# Design review: a helical minibinder against GroES

A tyrosine on a loop of the bacterial co-chaperonin GroES was the landmark of this site. The site also included a lysine, two leucines on strands, several acidic residues and a loop with a run of nonpolar side chains.

Target sequence: MNIQPLDNRILVKRAQALSSKGGILLPESAQEKPKEGEVVSVGPGKRDKDGELEVMDLKVGDRVLFGAYAGVEVKTDQEDEEYLILTEEDVLGILVMQ

Starting minibinder, 87 residues: SIAREIREGEARARDRQAHIDTLQYEANELKGKIAGLKASPYAGTPEYQHAIAFHQLVLYLIKRKIAQLQRENAAERARLRRLRAQS

Predicted starting complex, target first:
């Protein structure tokens, strides 16, 4: 997938895998699509009313959490890859690797 | 122009309020999912406790985001009041 987001938008690849460990019955809600993904592309940022570019806090490679109703899905050929277009405002948090 | 700035600010406030409304809807769904997980005969299992904790984390983050957006809308409404007084 090769899309350049505009403004403060990001392209996010949704994480795979609700895990079903050893056939243990999982709750129905744990089988829903993950609310996290990896940023694969970032827009240049949004300009304020003075024309100044607002810096993007997100970068390629960040893992982000987002709401279940956030963003717009990018349709693909039923592959295991799901992509979303989100804005910075759609992101609830960034998973920080230390 | 002042008129354009007012129109744009009103649009931002409407969009932000729609975002808040969607987050409030999701928060209510999460509360129900958490309650369901806690009521399950499997609620004591590690798998269910992990799911409960994760949903509670997401709910917390959603509530924080709502508060942030509400503060932004309060600031926007104050700005709009000042602009309208100038027109």
């Amino acid at each position: 997938m090769n899309i350049q987001p505009l403004d403060n938008r990001i392209l996010v690849k949704r994480a795979q895998a609700l895990s079903s460990k050893g056939g243990i019955l999982l709750p129905e809600s744990a089988q829903e699509k993950p609310k996290e993904g990896e940023v694969v592309s970032v827009g240049p940022g949004k300009r304020d009313k003075d024309g100044e570019l607002e810096v993007m806090d997100l970068k390629v490679g960040d893992r982000v959490l987002f709401g279940a109703y956030a963003g717009v899905e990018v349709k693909t050929d039923q592959e295991d890859e799901e992509y979303l277009i989100l804005t910075e405002e759609d992101v609830l948090g960034i998973l920080v690797m230390q | 122009s002042i008129a354009r700035e007012i129109r744009e600010g009103e649009a931002r406030a409407r969009d932000r309020q729609a975002h808040i409304d969607t987050l409030q809807y999701e928060a209510n769904e999460l509360k129900g999912k958490i309650a369901g997980l806690k009521a399950s005969p499997y609620a004591g299992t590690p798998e269910y406790q992990h799911a409960i904790a994760f949903h509670q984390l997401v709910l917390y983050l959603i509530k924080r985001k709502i508060a942030q957006l509400q503060r932004e809308n309060a600031a926007e409404r104050a700005r709009l009041r000042r602009l309208r007084a100038q027109s």

All structures and outcomes here were predicted by a model, and none was tested in the laboratory.

In the starting design, the binder's first helix laid T22, Y25, E26 and E29 against that tyrosine, target Y69. Its second helix brought L61, I62 and K65 to target L92, while binder L37 and Y48 met target P27. Each step mutated the current lead, meaning the best design up to that point, and was judged against it.

## The first helix and the tyrosine loop

Step 1 made E29→W, replacing a binder glutamate that lay against target Y69 and hydrogen-bonded to it. The mutation was evaluated for its predicted effect on binding, and the call was strongly unfavorable. The model could not place the variant reliably. Tryptophan probably lost the hydrogen bond while adding more bulk than the position could hold.

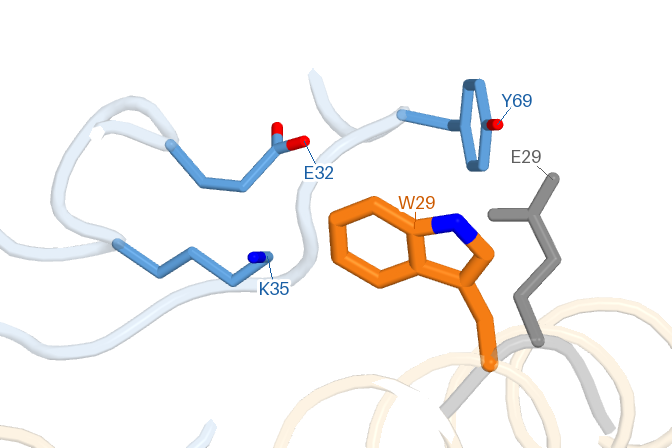
Binder E29→W beside target E32, K35 and Y69, with the old side chain in gray, the new one in orange and target residues in blue. Dashes in these pictures mark polar contacts in a single prediction; a bond that most other predictions lack is treated as absent in the text.

Step 2, E26→I, changed a binder glutamate that rested along target G67, A68 and Y69 and hydrogen-bonded to the A68 backbone. The model expected binding to fall sharply. No dependable arrangement of the complex emerged. Isoleucine has no side-chain hydrogen-bonding group, so it may have left the loop's backbone without a partner.

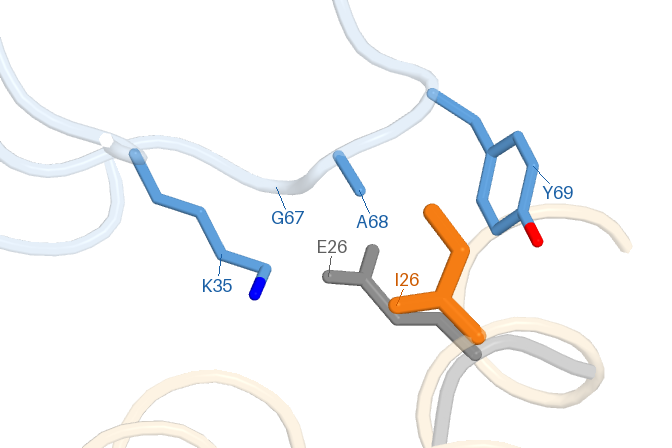
Binder E26→I, laid onto the earlier design's pose, with target K35, G67, A68 and Y69.

Step 3 tried E26→Q on the same binder glutamate, with its hydrogen bond to target A68. Taken on its own, the mutation appeared to disfavor predicted binding heavily, and the binder's placement became uncertain. Glutamine keeps nearly the shape of glutamate but is neutral, which suggested that the charged carboxylate itself mattered.

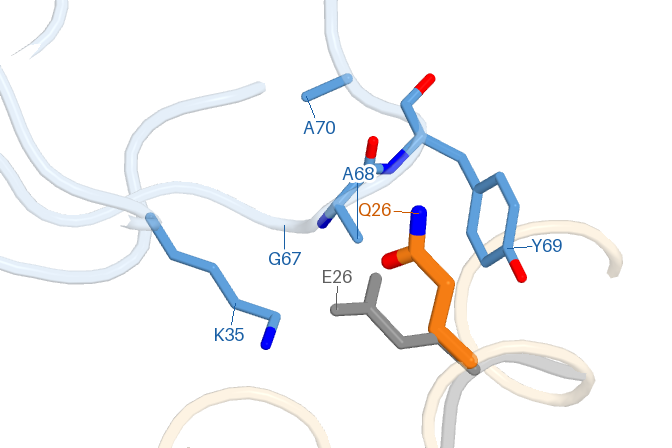
Binder E26→Q, laid onto the earlier design's pose, with target K35, G67, A68, Y69 and A70.

Step 4, E29→V, returned to the binder glutamate hydrogen-bonded to target Y69. The computed verdict on binding was unfavorable, and the complex had no reliable geometry. Valine is small, so excess bulk could not explain both results at this position. Loss of the polar contact was the likelier common cause.

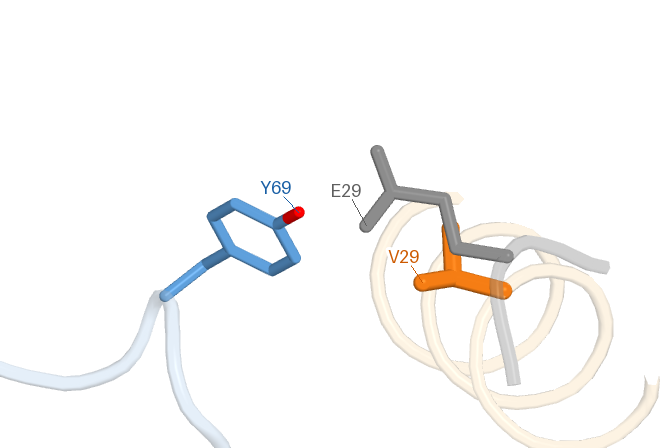
Binder E29→V beside target Y69.

## Around target L92 and the neighboring loops

Step 5 introduced I62→Y where the binder's isoleucine leaned on target L92. The model expected binding to fall, and it offered no trustworthy set of new contacts. A longer, rigid side chain with a polar tip may have fitted poorly where aliphatic side chains had met.

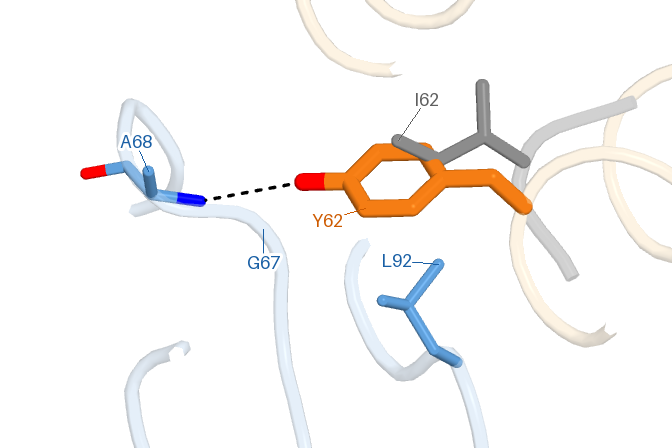
Binder I62→Y with target G67, A68 and L92.

Step 6 combined E29→D/K65→M. Binder E29 had hydrogen-bonded to target Y69, while binder K65 had touched target L92 and held target E89 through a salt bridge and a backbone hydrogen bond. Taken together, the mutations appeared to disfavor modelled binding, and the docking was uncertain. Aspartate shortens the acid's reach and methionine removes a positive charge, so either could have been responsible.

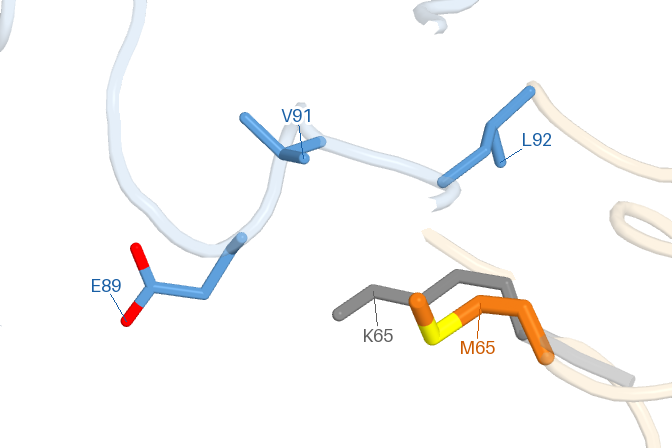
Binder K65→M with target E89, V91 and L92.

Step 7 changed only that binder lysine, the partner of target E89 and L92, with K65→H. When its effect on binding was computed, the call was unfavorable. The model did not settle on a placement. Histidine is shorter and mostly neutral, and probably could not reproduce the lysine's polar contacts. The starting design remained the current lead.

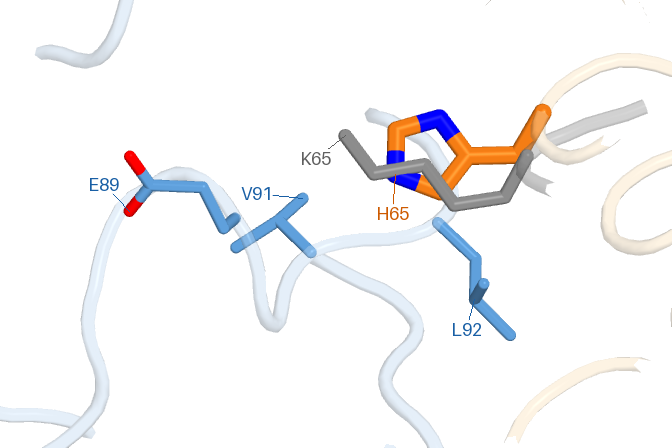
Binder K65→H with target E89, V91 and L92.

## The second helix opposite target K35 and L65

Step 8 made V58→F at a binder valine that only grazed target K35 and L92. The model expected binding to rise substantially. The new ring lay against target K35, L65, F66 and L92, apparently filling a space that valine could not span. Lysine's long hydrocarbon stem can line such a site much as leucine does. Elsewhere, binder E26 gained a salt bridge to target K35, and binder I62 lost contact with target L92. This variant became the current lead.

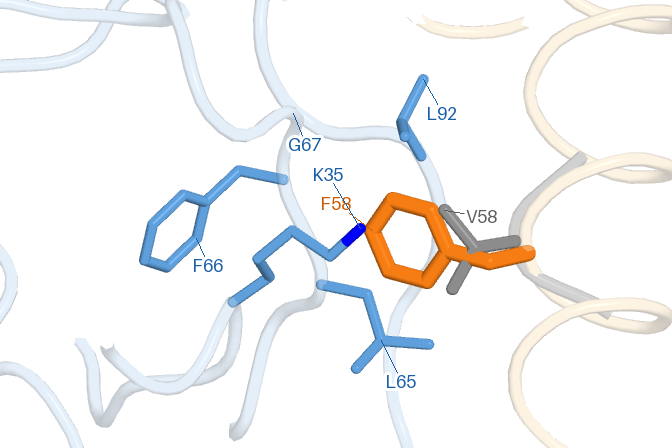
Binder V58→F with target K35, L65, F66, G67 and L92.

Step 9, F54→W, altered a binder residue one helical turn away that had no consistent contact with the target. On its own, the mutation appeared to favor predicted binding. Tryptophan reached target L65, while binder Y42 and T45 met target I24 and binder A51 met target L26. The larger ring plausibly extended the nonpolar interface, though the loop contacts may also have contributed. W54 was carried forward alongside F58.

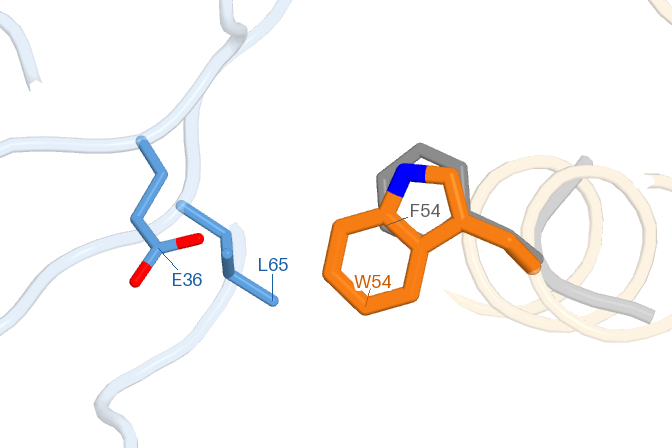
Binder F54→W with target E36 and L65.

Step 10 applied F58→I to the binder ring seated among target K35, L65, F66 and L92. The predicted effect on binding was strongly unfavorable. Isoleucine merely brushed target L65. Binder I62 regained target L92, and binder K33 touched target S29 but also approached the like charge of target K35. Hydrophobic character seemed insufficient without the ring's reach.

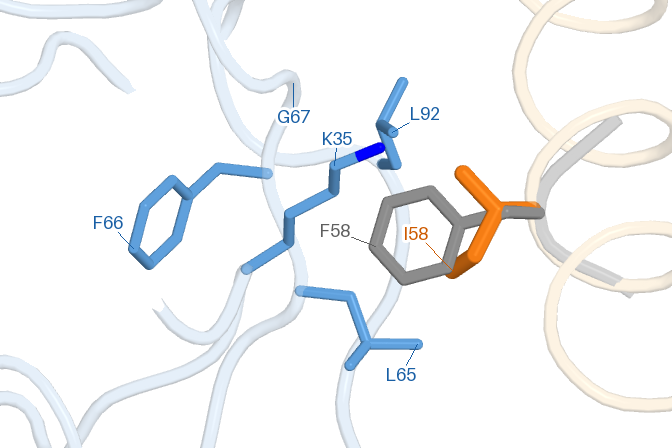
Binder F58→I with target K35, L65, F66, G67 and L92.

## The first helix between target Y69 and K35

Step 11, Y25→F, removed the hydroxyl from a binder tyrosine resting against target Y69. The model expected binding to hold. Phenylalanine kept the same contact, suggesting that the ring supplied it and the hydroxyl added little. The current lead retained Y25.

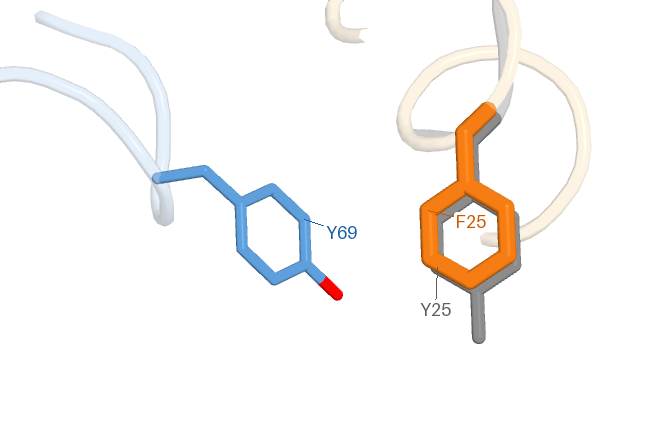
Binder Y25→F beside target Y69.

Step 12 made L30→I at a binder leucine in marginal contact with target K35. By itself, the mutation appeared binding-neutral in the model. Isoleucine stayed just as peripheral, which probably explained the tolerance, although binder F58 picked up a contact with target G67. The mutation was not kept.

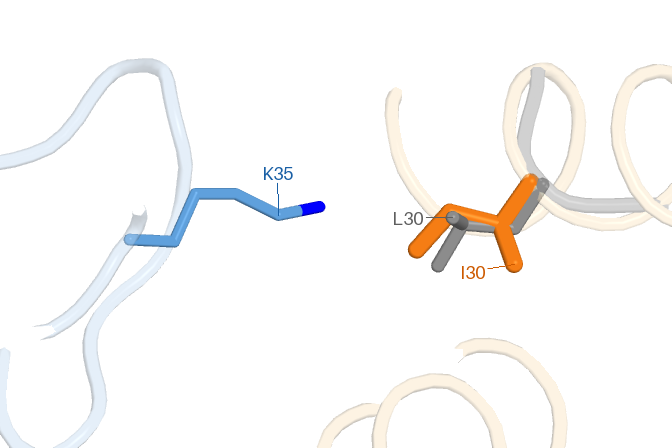
Binder L30→I beside target K35.

Step 13, E26→V, replaced the binder glutamate that now paired with target K35 as well as lying along target G67, A68 and Y69. Evaluated for predicted binding, it drew a strongly unfavorable call, with no credible docked structure. Valine can supply neither the salt bridge nor the hydrogen bond to the target A68 backbone. As with isoleucine and glutamine, the missing carboxylate was the likely cause.

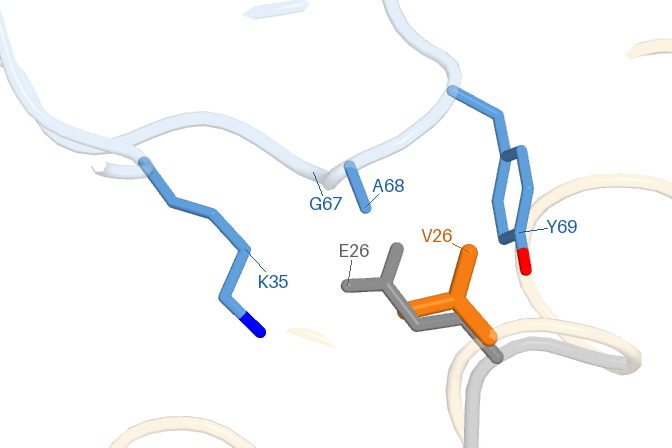
Binder E26→V, laid onto the earlier design's pose, with target K35, G67, A68 and Y69.

## The surroundings of target K35 and the nonpolar loop

Step 14 combined T45→S/W54→Y. T45, in the binder's loop, had touched target I24, and binder W54 had rested on target L65. For this pair, the model expected binding to rise. S45 made no lasting contact, but Y54 lay against target K35 and hydrogen-bonded to its backbone.

The contacts along the target's nonpolar loop also shifted. Binder Y42 moved from target I24 to L25, binder A51 moved from target L26 to P27, binder E47 gained target L26, and binder Y48 lost target I24. Tyrosine's ability to offer both a ring and a hydroxyl was a plausible explanation, but neither mutation was tried alone. Both entered the current lead.

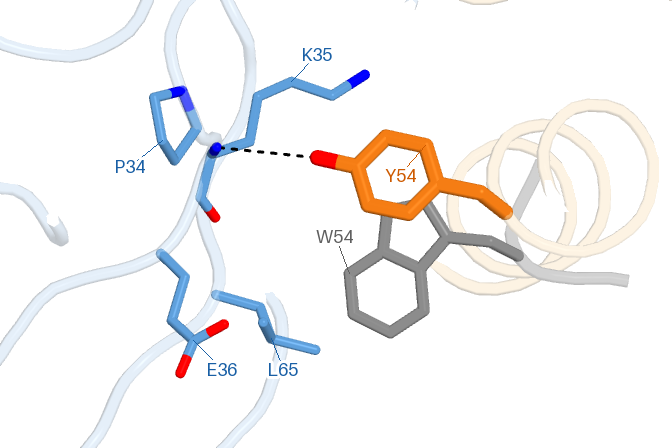
Binder W54→Y with target P34, K35, E36 and L65.

Step 15 tried F58→W on the binder ring that contacted target K35, L65 and L92. Taken alone, it appeared to disfavor computed binding severely, and the model could no longer position the binder with confidence. The indole was probably too large or the wrong shape for a space that accommodated phenylalanine.

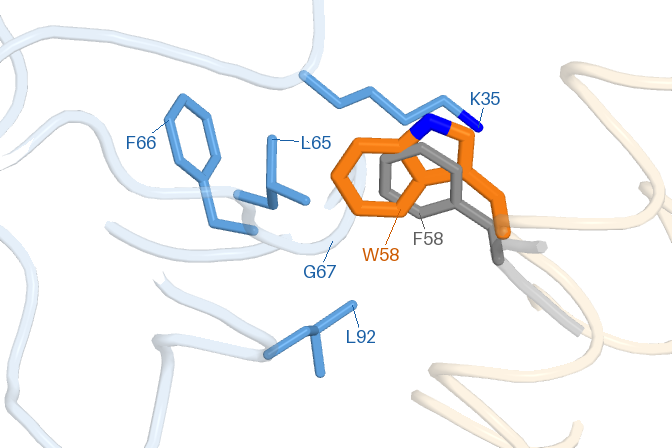
Binder F58→W with target K35, L65, F66, G67 and L92.

Step 16, Y54→F/F58→V, restored the binder's starting residues at both positions. Y54 had hydrogen-bonded to the backbone of target K35, and F58 had sat against target K35, L65 and L92. The call on predicted binding was strongly unfavorable. F54 touched target L65 without the hydrogen bond, and V58 only skimmed target K35 and L92. Binder E26 lost its salt bridge, binder A51 left target P27, and binder K33 came near the positive charge of target K35. The earlier results at position 58 made valine a likely contributor, while the hydroxyl's share remained unresolved.

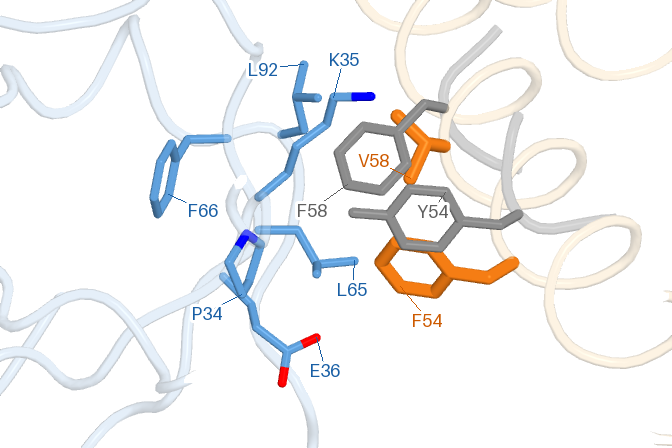
Binder Y54→F/F58→V with target P34, K35, E36, L65, F66 and L92.

Step 17 made F58→V/Q68→H, changing the binder ring beside target K35, L65 and L92 together with a glutamine that had no stable target partner. The model expected binding to fall steeply. V58 touched target P34 instead, and H68 remained unengaged. Binder L37 and H55 reached target A30, but the binder lost the E26 salt bridge and the contacts of E47 with target L26 and A51 with target P27. Removal of the ring was again the likelier cause, although an effect of histidine could not be excluded.

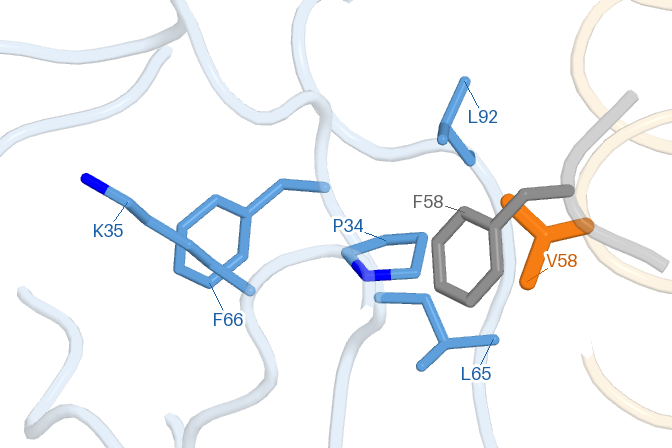
Binder F58→V with target P34, K35, L65, F66 and L92.

Step 18 paired E26→Q/Y54→F. Binder E26 had linked target K35 with the tyrosine loop, and binder Y54 had hydrogen-bonded to that lysine's backbone. Together, the mutations appeared to disfavor predicted binding strongly, leaving no reliable structure to inspect. Glutamine alone had been very costly in step 3 and might have sufficed here, so the result said little about the tyrosine hydroxyl.

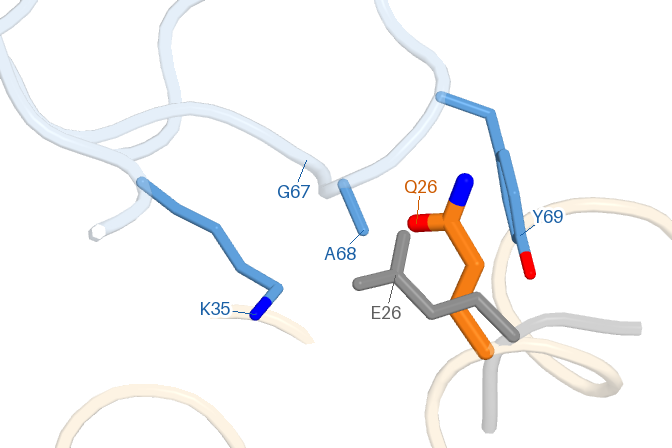
Binder E26→Q with target K35, G67, A68 and Y69.

## The whole interface

The best design was the one from step 14, carrying T45→S/F54→Y/V58→F relative to the start. It was predicted to bind far better than the starting design, and its interface was modelled with confidence.

Final sequence: SIAREIREGEARARDRQAHIDTLQYEANELKGKIAGLKASPYAGSPEYQHAIAYHQLFLYLIKRKIAQLQRENAAERARLRRLRAQS

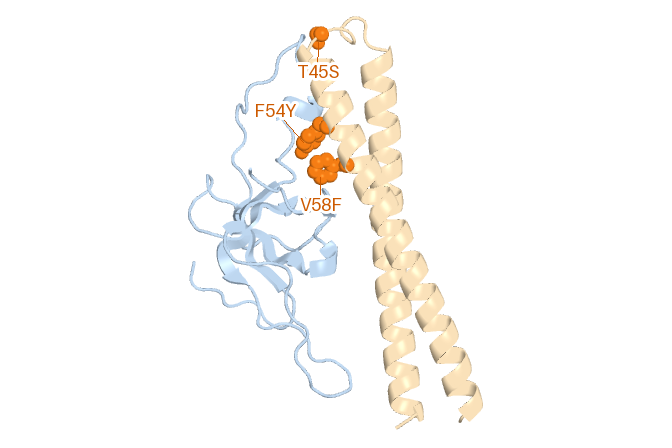
The whole final complex, with the target in pale blue, the binder in pale orange and the side chains that differ from the start as orange spheres.

On the binder's first helix, the predictions favored glutamate at position 26, where it joined target K35 to the A68 backbone, and at position 29, where it hydrogen-bonded to target Y69. Nonpolar replacements were disfavored at both, as was even glutamine at 26. Binder position 25 accepted tyrosine or phenylalanine, and position 30 leucine or isoleucine.

On the second helix, the clearest predicted preference was for phenylalanine at 58, against target K35, L65 and L92. At binder position 54, tryptophan did better than phenylalanine, and tyrosine did better still when accompanied by serine at 45. The predictions also favored keeping binder I62 beside target L92 and binder K65 beside target E89. They argued against tyrosine at 62 and histidine at 65, and most strongly on this helix against replacing F58 with the shorter valine or isoleucine or the bulkier tryptophan.